# Fitting a minibinder to ISSo9

How can a small helical protein cover a surface where greasy side chains lie beside charged ones? Burying hydrocarbon is favorable, but taking water from a charge is costly unless a partner replaces it. That is the problem at this site on ISSo9, a nucleotidyltransferase domain protein from Micrococcales.

Target: MSDLRARRQAAGLTQAELAARAGTARPNIAAYESGAKVPSPEVLARLLEAMRPRPSDALAGNESAVSELARKFGAERLRVFGSTAKGIDTPGSDLDLVVDLSPGTSFYSLVEMEDALSDLLGVPVDIISEPSATDEIREHARDLELPTSAA

Starting binder: MFERMIRLIREGKVTPRLFIRFLIFIIGLDADEQGHLTPEMQREIREAIALYNRYYPEHPIFIHFN

Computed backbone of the complex, before any changes:
């Protein structure tokens, strides 16, 4: 598949790196890219997942855009936790966020925020509200900068 | 908020994961420092669960407030 090469190169991966991430051999990547082989749906899914950015890489340089978008959905504070906060995230990782919502903000705004951030960053996003967070999450979560509008 | 969730359940647009996340959100908002919910919230949750269980019998939810 000739477009597989373009996607891999855009992700900044060698054939060997993609093969390792997707659980296959480099010769299979070369065959898929040349069109000599067609990956199964299962293999294709692993290849596409392996070419996703790590959540930490997706966040880099996008913190203001993330904060601005979250604020539109009622976020007053946004924190990262989980593998991204620990610096051990991988291309298959979700971005785990905890949000402090302004009073009266609905559950459905949280779901919409999750979808919008996932579209913005190109990674799966999983958001919990602060009242639902465990003490461990509250202790270890790291603030993302939320630029305040001129109030 | 319950009205929209009830509609979504009837329309078949709810997954078990979404419904559980909704319950966790509502409970997190309503519970006092001791974890007690208001009687009105308990009734709303029981009614929502009963409807959910009727539409998703393969993944039922049971909750007790005692």
């Amino acid at each position: 598949m000739s477009d597989l090469r373009a996607r891999r190169q855009a992700a900044g991966l060698t054939q060997a790196e993609l093969a390792a991430r997707a659980g296959t051999a480099r010769p299979n990547i070369a065959a898929y890219e040349s069109g000599a082989k067609v990956p199964s749906p299962e293999v294709l899914a692993r290849l596409l997942e392996a070419m996703r950015p790590r959540p930490s890489d997706a966040l880099a340089g996008n913190e203001s855009a993330v904060s601005e978008l979250a604020r539109k959905f009622g976020a007053e504070r946004l924190r990262v936790f989980g593998s991204t906060a620990k610096g051990i995230d991988t291309p298959g990782s979700d971005l785990d966020l905890v949000v402090d919502l302004s009073p009266g903000t609905s559950f459905y705004s949280l779901v919409e925020m999750e979808d919008a951030l996932s579209d913005l960053l190109g990674v799966p996003v999983d958001i919990i509200s602060e009242p639902s967070a465990t003490d461990e999450i509250r202790e270890h979560a790291r603030d993302l900068e939320l630029p305040t509008s001129a109030a | 908020m319950f009205e929209r969730m009830i509609r979504l359940i009837r329309e078949g647009k709810v997954t078990p994961r979404l419904f559980i996340r909704f319950l966790i959100f509502i409970i997190g908002l309503d519970a006092d420092e001791q974890g007690h919910l208001t009687p009105e919230m308990q009734r709303e949750i029981r009614e929502a669960i009963a409807l959910y269980n009727r539409y998703y019998p393969e993944h039922p939810i049971f909750i007790h407030f005692n």

The binder has 66 residues, so every residue numbered above 100 here belongs to the target. All structures and outcomes come from computer predictions, and none is measured.

## Step 1

Problem: Indicate whether Arg21Lys with Leu29Gln raises, lowers, or preserves predicted binding.

Solution: It raises predicted binding, and this variant becomes the running best. On helix 2, Lys21 keeps arginine's packing on Phe107, salt bridge to Glu114 and hydrogen bond to the Ile127 backbone, and adds a salt bridge to Asp126. Position 29 only grazes Pro131 either way. The added charge pairing plausibly helps, though neither mutation is tested alone.

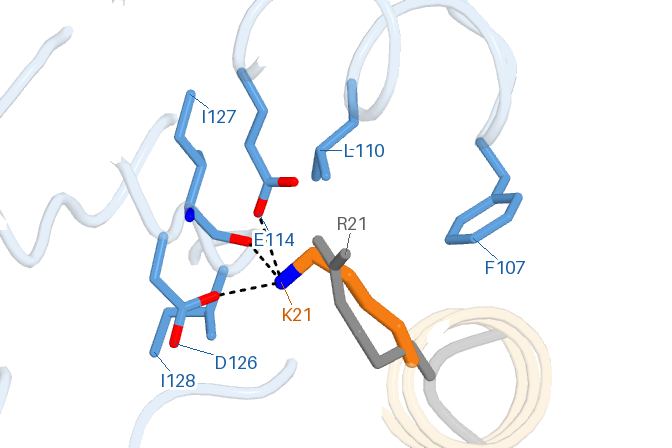
Arg21Lys near Phe107, Glu114, Asp126 and Ile127, with the old side chain gray, the new one orange and target residues blue. Throughout, dashed lines are the polar contacts of just the one model drawn; the text goes by what most predictions agree on, which may be fewer bonds.

## Step 2

Problem: Do Leu8Ile and Ile24Phe give better predicted affinity than the running best has?

Solution: No, far poorer predicted affinity, with no reliable binding geometry. In the running best, Leu8 on helix 1 brushes Tyr108, and the Ile24 backbone hydrogen-bonds to Ser132. A bulky ring might crowd that approach, but this is conjecture.

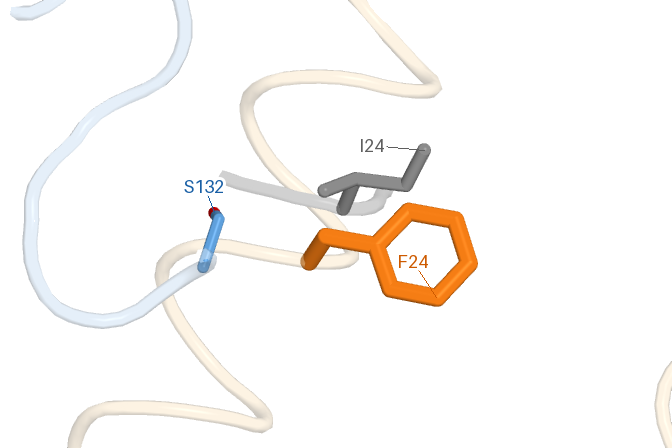
Ile24Phe beside Ser132.

## Step 3

Problem: Are Met5Tyr and Gln29Met expected to increase affinity?

Solution: No; a large decrease is expected, and the binder's placement becomes uncertain. Met5 on helix 1 hydrogen-bonds to Tyr108 through its backbone, while Gln29 scarcely meets Pro131. A rigid tyrosine may fit poorly where flexible methionine sits.

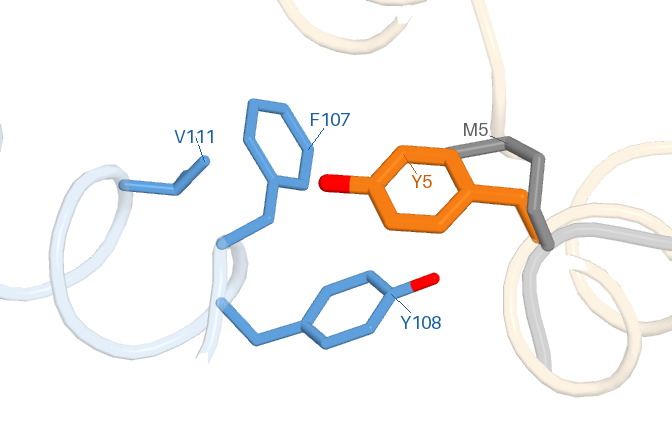
Met5Tyr, overlaid on the earlier pose, near Phe107, Tyr108 and Val111.

## Step 4

Problem: Indicate how Pro16Gln with Asp32Ala affects predicted binding.

Solution: Predicted binding rises, and both mutations join the running best. Asp32 has no lasting target contact, whereas Ala32 packs against Pro131, whose nonpolar ring suits a methyl group. Position 16 stays off the interface, although replacing proline could steady helix 2.

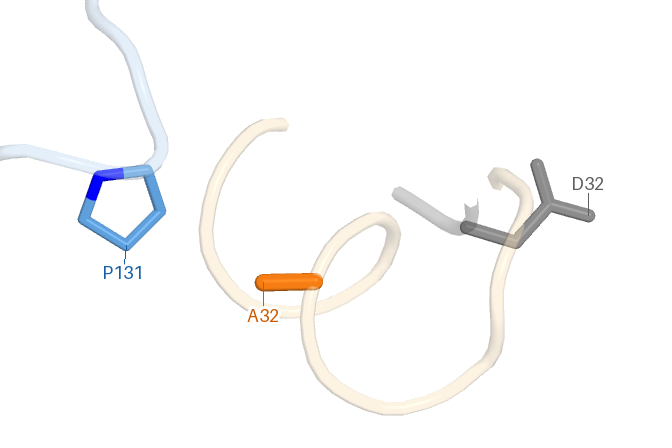
Asp32Ala beside Pro131, with the old binder overlaid on the new pose.

## Step 5

Problem: Do Ile24Thr and Gly28Asp improve on the running best's predicted affinity?

Solution: No, predicted affinity is about equal, so neither is kept. Gly28 on helix 2 only skims Pro131 and Ser132; Asp28 packs against both and hydrogen-bonds to Ser132. Meanwhile, position 24 loses its backbone hydrogen bond to that serine. Gain and loss may cancel.

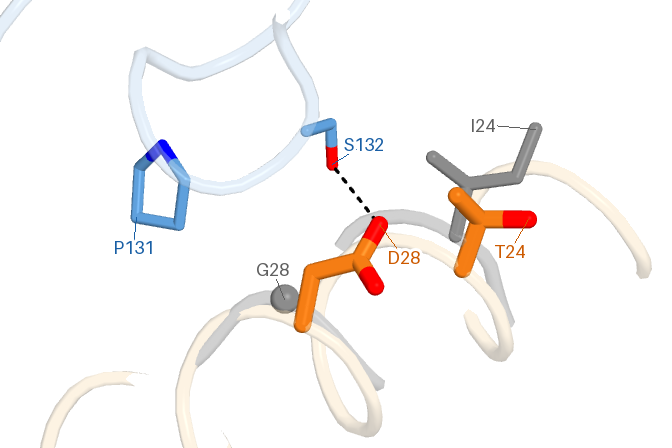
Gly28Asp and Ile24Thr near Pro131 and Ser132.

## Step 6

Problem: Is an increase in affinity expected from Arg4Pro with Phe25Tyr?

Solution: No; a steep decrease is expected. Phe25 on helix 2 nestles against Leu101, Phe107, Leu110 and Ser129. Tyr25 hydrogen-bonds to the Thr105 backbone but leaves both leucines, suggesting that a hydroxyl suits this greasy patch poorly. Pro4 still packs on Tyr108, yet may distort helix 1, and Met1 loses its backbone hydrogen bond to Tyr108.

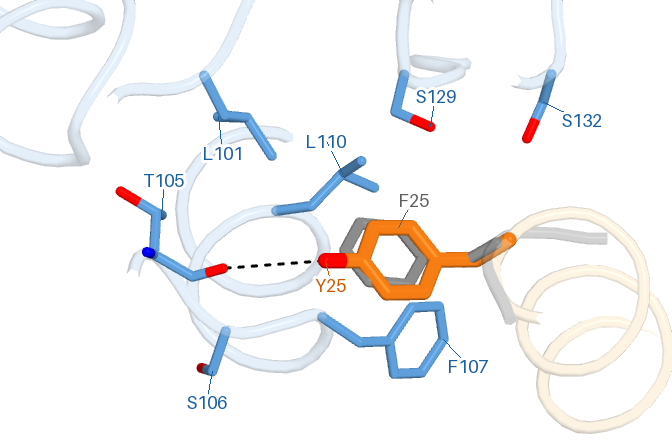
Phe25Tyr among Leu101, Thr105, Phe107, Leu110 and Ser129.

## Step 7

Problem: Indicate whether Met1Tyr with Leu8Phe raises, lowers, or preserves predicted binding.

Solution: It lowers predicted binding sharply. Position 1, in the terminal loop, keeps its backbone hydrogen bond to Tyr108, and Phe8 packs against the ring that Leu8 only brushes. These contacts leave the drop unexplained.

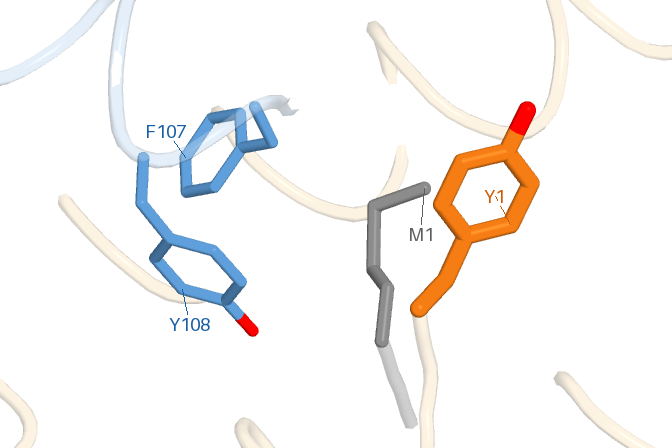
Met1Tyr beside Phe107 and Tyr108.

## Step 8

Problem: Do Arg17Trp and Phe25Leu give better predicted affinity than the running best has?

Solution: No, much poorer predicted affinity, and no trustworthy pose. Arg17 on helix 2 forms salt bridges with Glu114 and Asp126, which neutral tryptophan cannot do. Leucine remains hydrophobic but may underfill the space of Phe25.

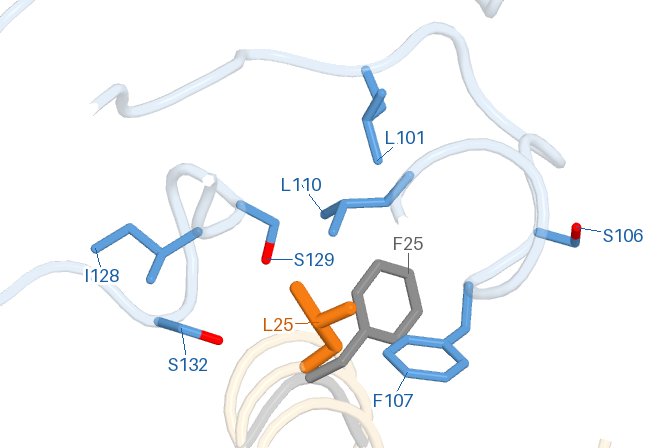
Phe25Leu, overlaid on the earlier pose, near Leu101, Phe107 and Leu110.

## Step 9

Problem: Are Leu18Val and Lys21Leu expected to increase affinity?

Solution: No; a large decrease is expected. Both helix 2 positions still touch Phe107, but Leu21 forfeits the salt bridges to Glu114 and Asp126 and the hydrogen bond to Ile127. The shorter Val18 loses Val111, and Phe25 slips off Leu101. Met5 gains packing on Tyr108, which probably cannot offset the lost polar contacts.

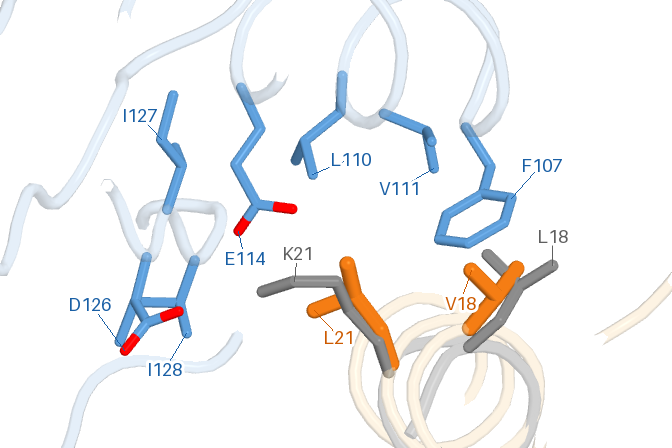
Lys21Leu and Leu18Val near Phe107, Val111, Glu114, Asp126 and Ile127.

## Step 10

Problem: Indicate what Leu18His with Gln29Arg does to predicted binding.

Solution: Predicted binding falls steeply. His18 retains Val111 but loses Phe107, while Arg29 merely grazes Thr105 and Pro131. Polar histidine is probably a poor substitute for leucine against these nonpolar side chains.

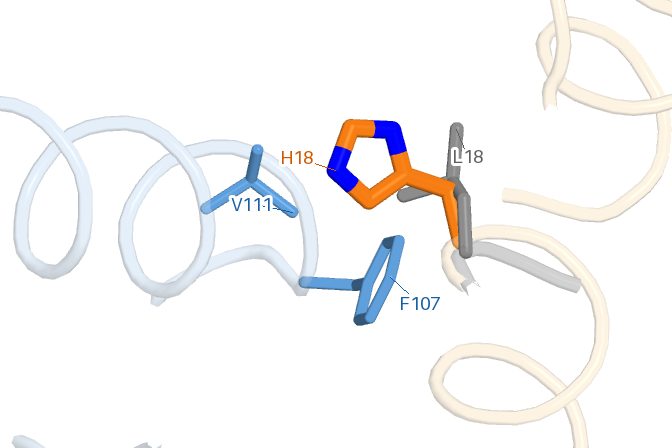
Leu18His beside Phe107 and Val111.

## Step 11

Problem: Do Gly28Tyr and Gln29Val improve on the running best's predicted affinity?

Solution: No, predicted affinity is far poorer. Tyr28 packs on Pro131, but Ala32 loses that contact, Val29 no longer reaches it, and the Ile24 hydrogen bond to Ser132 disappears. The large ring may push this end of helix 2 away.

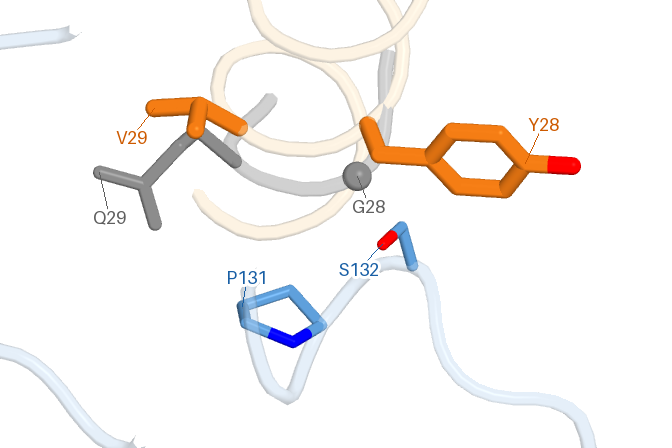
Gly28Tyr and Gln29Val near Pro131 and Ser132.

## Step 12

Problem: Is an increase in affinity expected from Arg17Ser with Gly28Ala?

Solution: No; essentially no change is expected, and the running best stands. Ser17 abandons Glu114 and Asp126, while Ala28 settles against Pro131 and Ser132. Leu18 loses Val111, and Ile24 loses its hydrogen bond. Arg17 thus appears dispensable here, perhaps because Lys21 pairs with the same acids or Ala28 compensates.

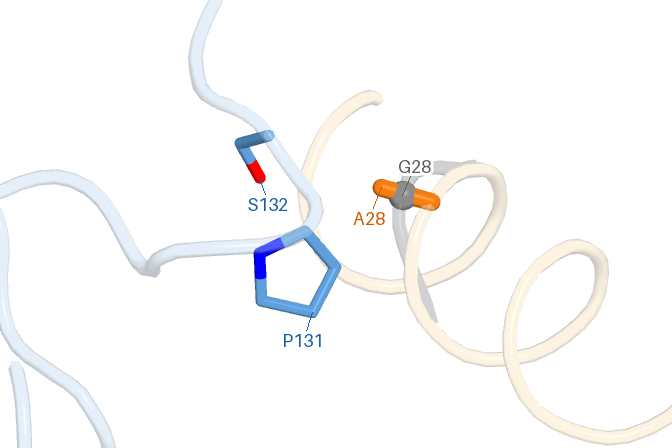
Gly28Ala beside Pro131 and Ser132.

## Step 13

Problem: Indicate whether Met1Leu with Arg17Gln raises, lowers, or preserves predicted binding.

Solution: It lowers predicted binding greatly. Leu1 keeps the backbone hydrogen bond to Tyr108 and adds packing there. Gln17 loses the salt bridges, and Leu18 leaves Val111. Step 12 tolerates those same losses, so they do not readily explain this drop.

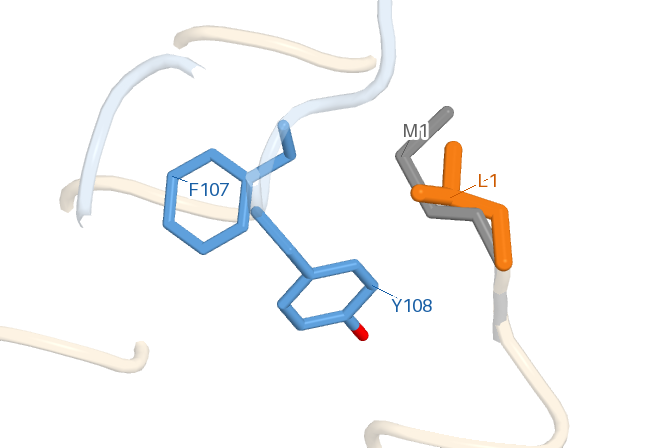
Met1Leu beside Phe107 and Tyr108.

## Step 14

Problem: Do Ile24Asn and Ile26Met give better predicted affinity than the running best has?

Solution: Yes, better predicted affinity, and both are carried forward. Asn24 retains the backbone hydrogen bond to Ser132, and position 26 on helix 2 still has no stable target contact. Met1 gains packing on Ser106 as Leu18 loses Val111. Polar asparagine may suit the serine's surroundings, but the contacts offer no clear cause.

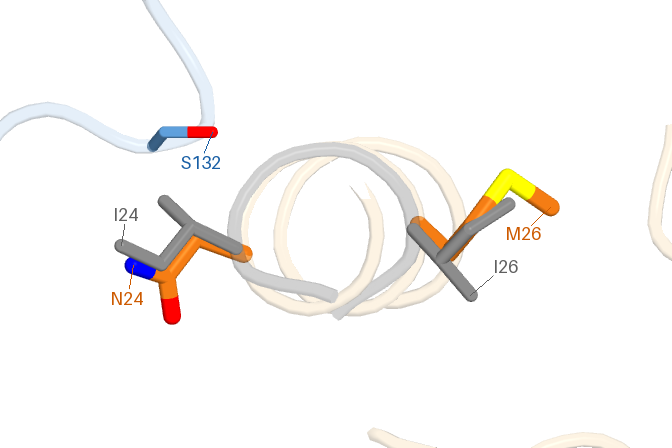
Ile24Asn and Ile26Met, shown with Ser132.

## Step 15

Problem: Are Arg4Val and Phe25Ala expected to increase affinity?

Solution: No; a large decrease is expected, with no dependable arrangement of the complex. Arg4 lies against Tyr108, which short valine may not reach. Alanine would probably leave a cavity where Phe25 meets Leu101, Phe107 and Leu110.

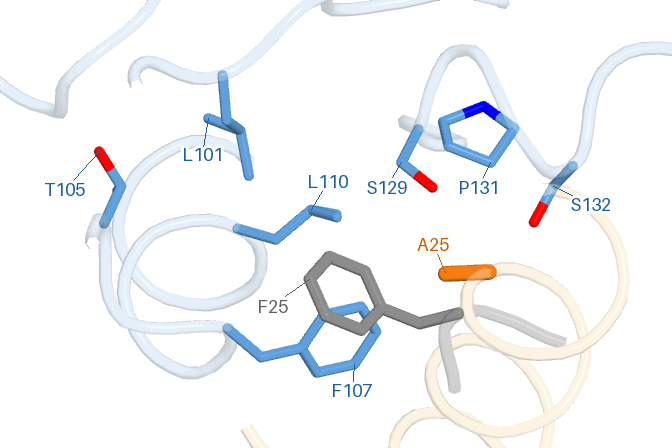
Phe25Ala near Leu101, Phe107, Leu110 and Ser129.

## Step 16

Problem: Indicate how Lys21Phe with Phe25Ser affects predicted binding.

Solution: Predicted binding drops sharply, and the binder's position is unresolved. Phe21 cannot supply lysine's charge to Glu114 and Asp126, and small, polar Ser25 cannot replace a ring on the hydrophobic patch. Either loss could be responsible.

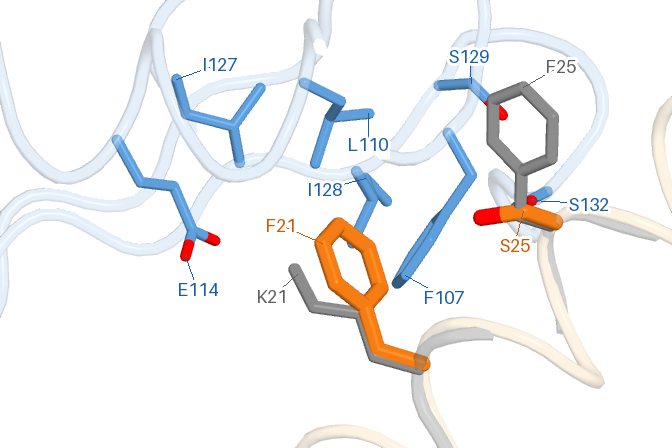
Lys21Phe and Phe25Ser, overlaid on the earlier pose, near Phe107, Leu110, Glu114 and Ile127.

## What this target wants

The best design overall comes from step 14 and carries Pro16Gln, Arg21Lys, Ile24Asn, Ile26Met, Leu29Gln and Asp32Ala. It is predicted to bind far better than the start, with a confidently modelled interface.

Final binder: MFERMIRLIREGKVTQRLFIKFLNFMIGQDAAEQGHLTPEMQREIREAIALYNRYYPEHPIFIHFN

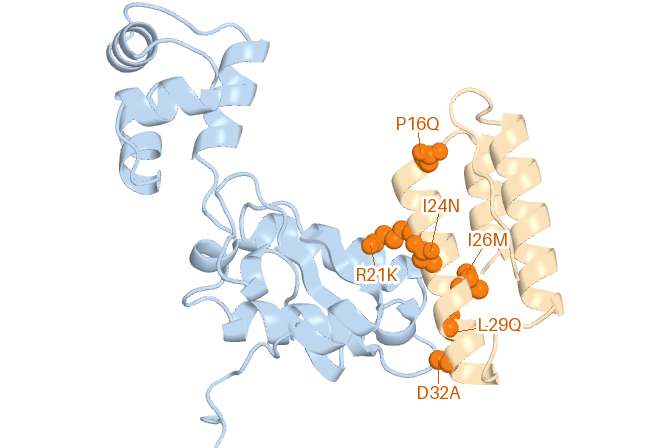
The final complex, with the target pale blue, the binder pale orange and side chains that differ from the start as orange spheres.

Because mutations arrive in pairs, preferences at single positions are inferences. The predictions favor a hydrophobic core of Leu18, Phe22 and Phe25 around the target's Phe107, with Phe25 also reaching Leu101 and Leu110. They favor lysine at 21 to pair with Glu114 and Asp126 and bond to the Ile127 backbone, while Arg17 seems less essential.

At the edges, they favor keeping Met1, Arg4 and Met5 around Tyr108, Asn24 beside Ser132, and a small nonpolar Ala32 against Pro131. They disfavor designs that replace Phe25, make position 21 hydrophobic, put valine or histidine at 18, or introduce aromatic bulk at 1, 5, 8, 24 or 28.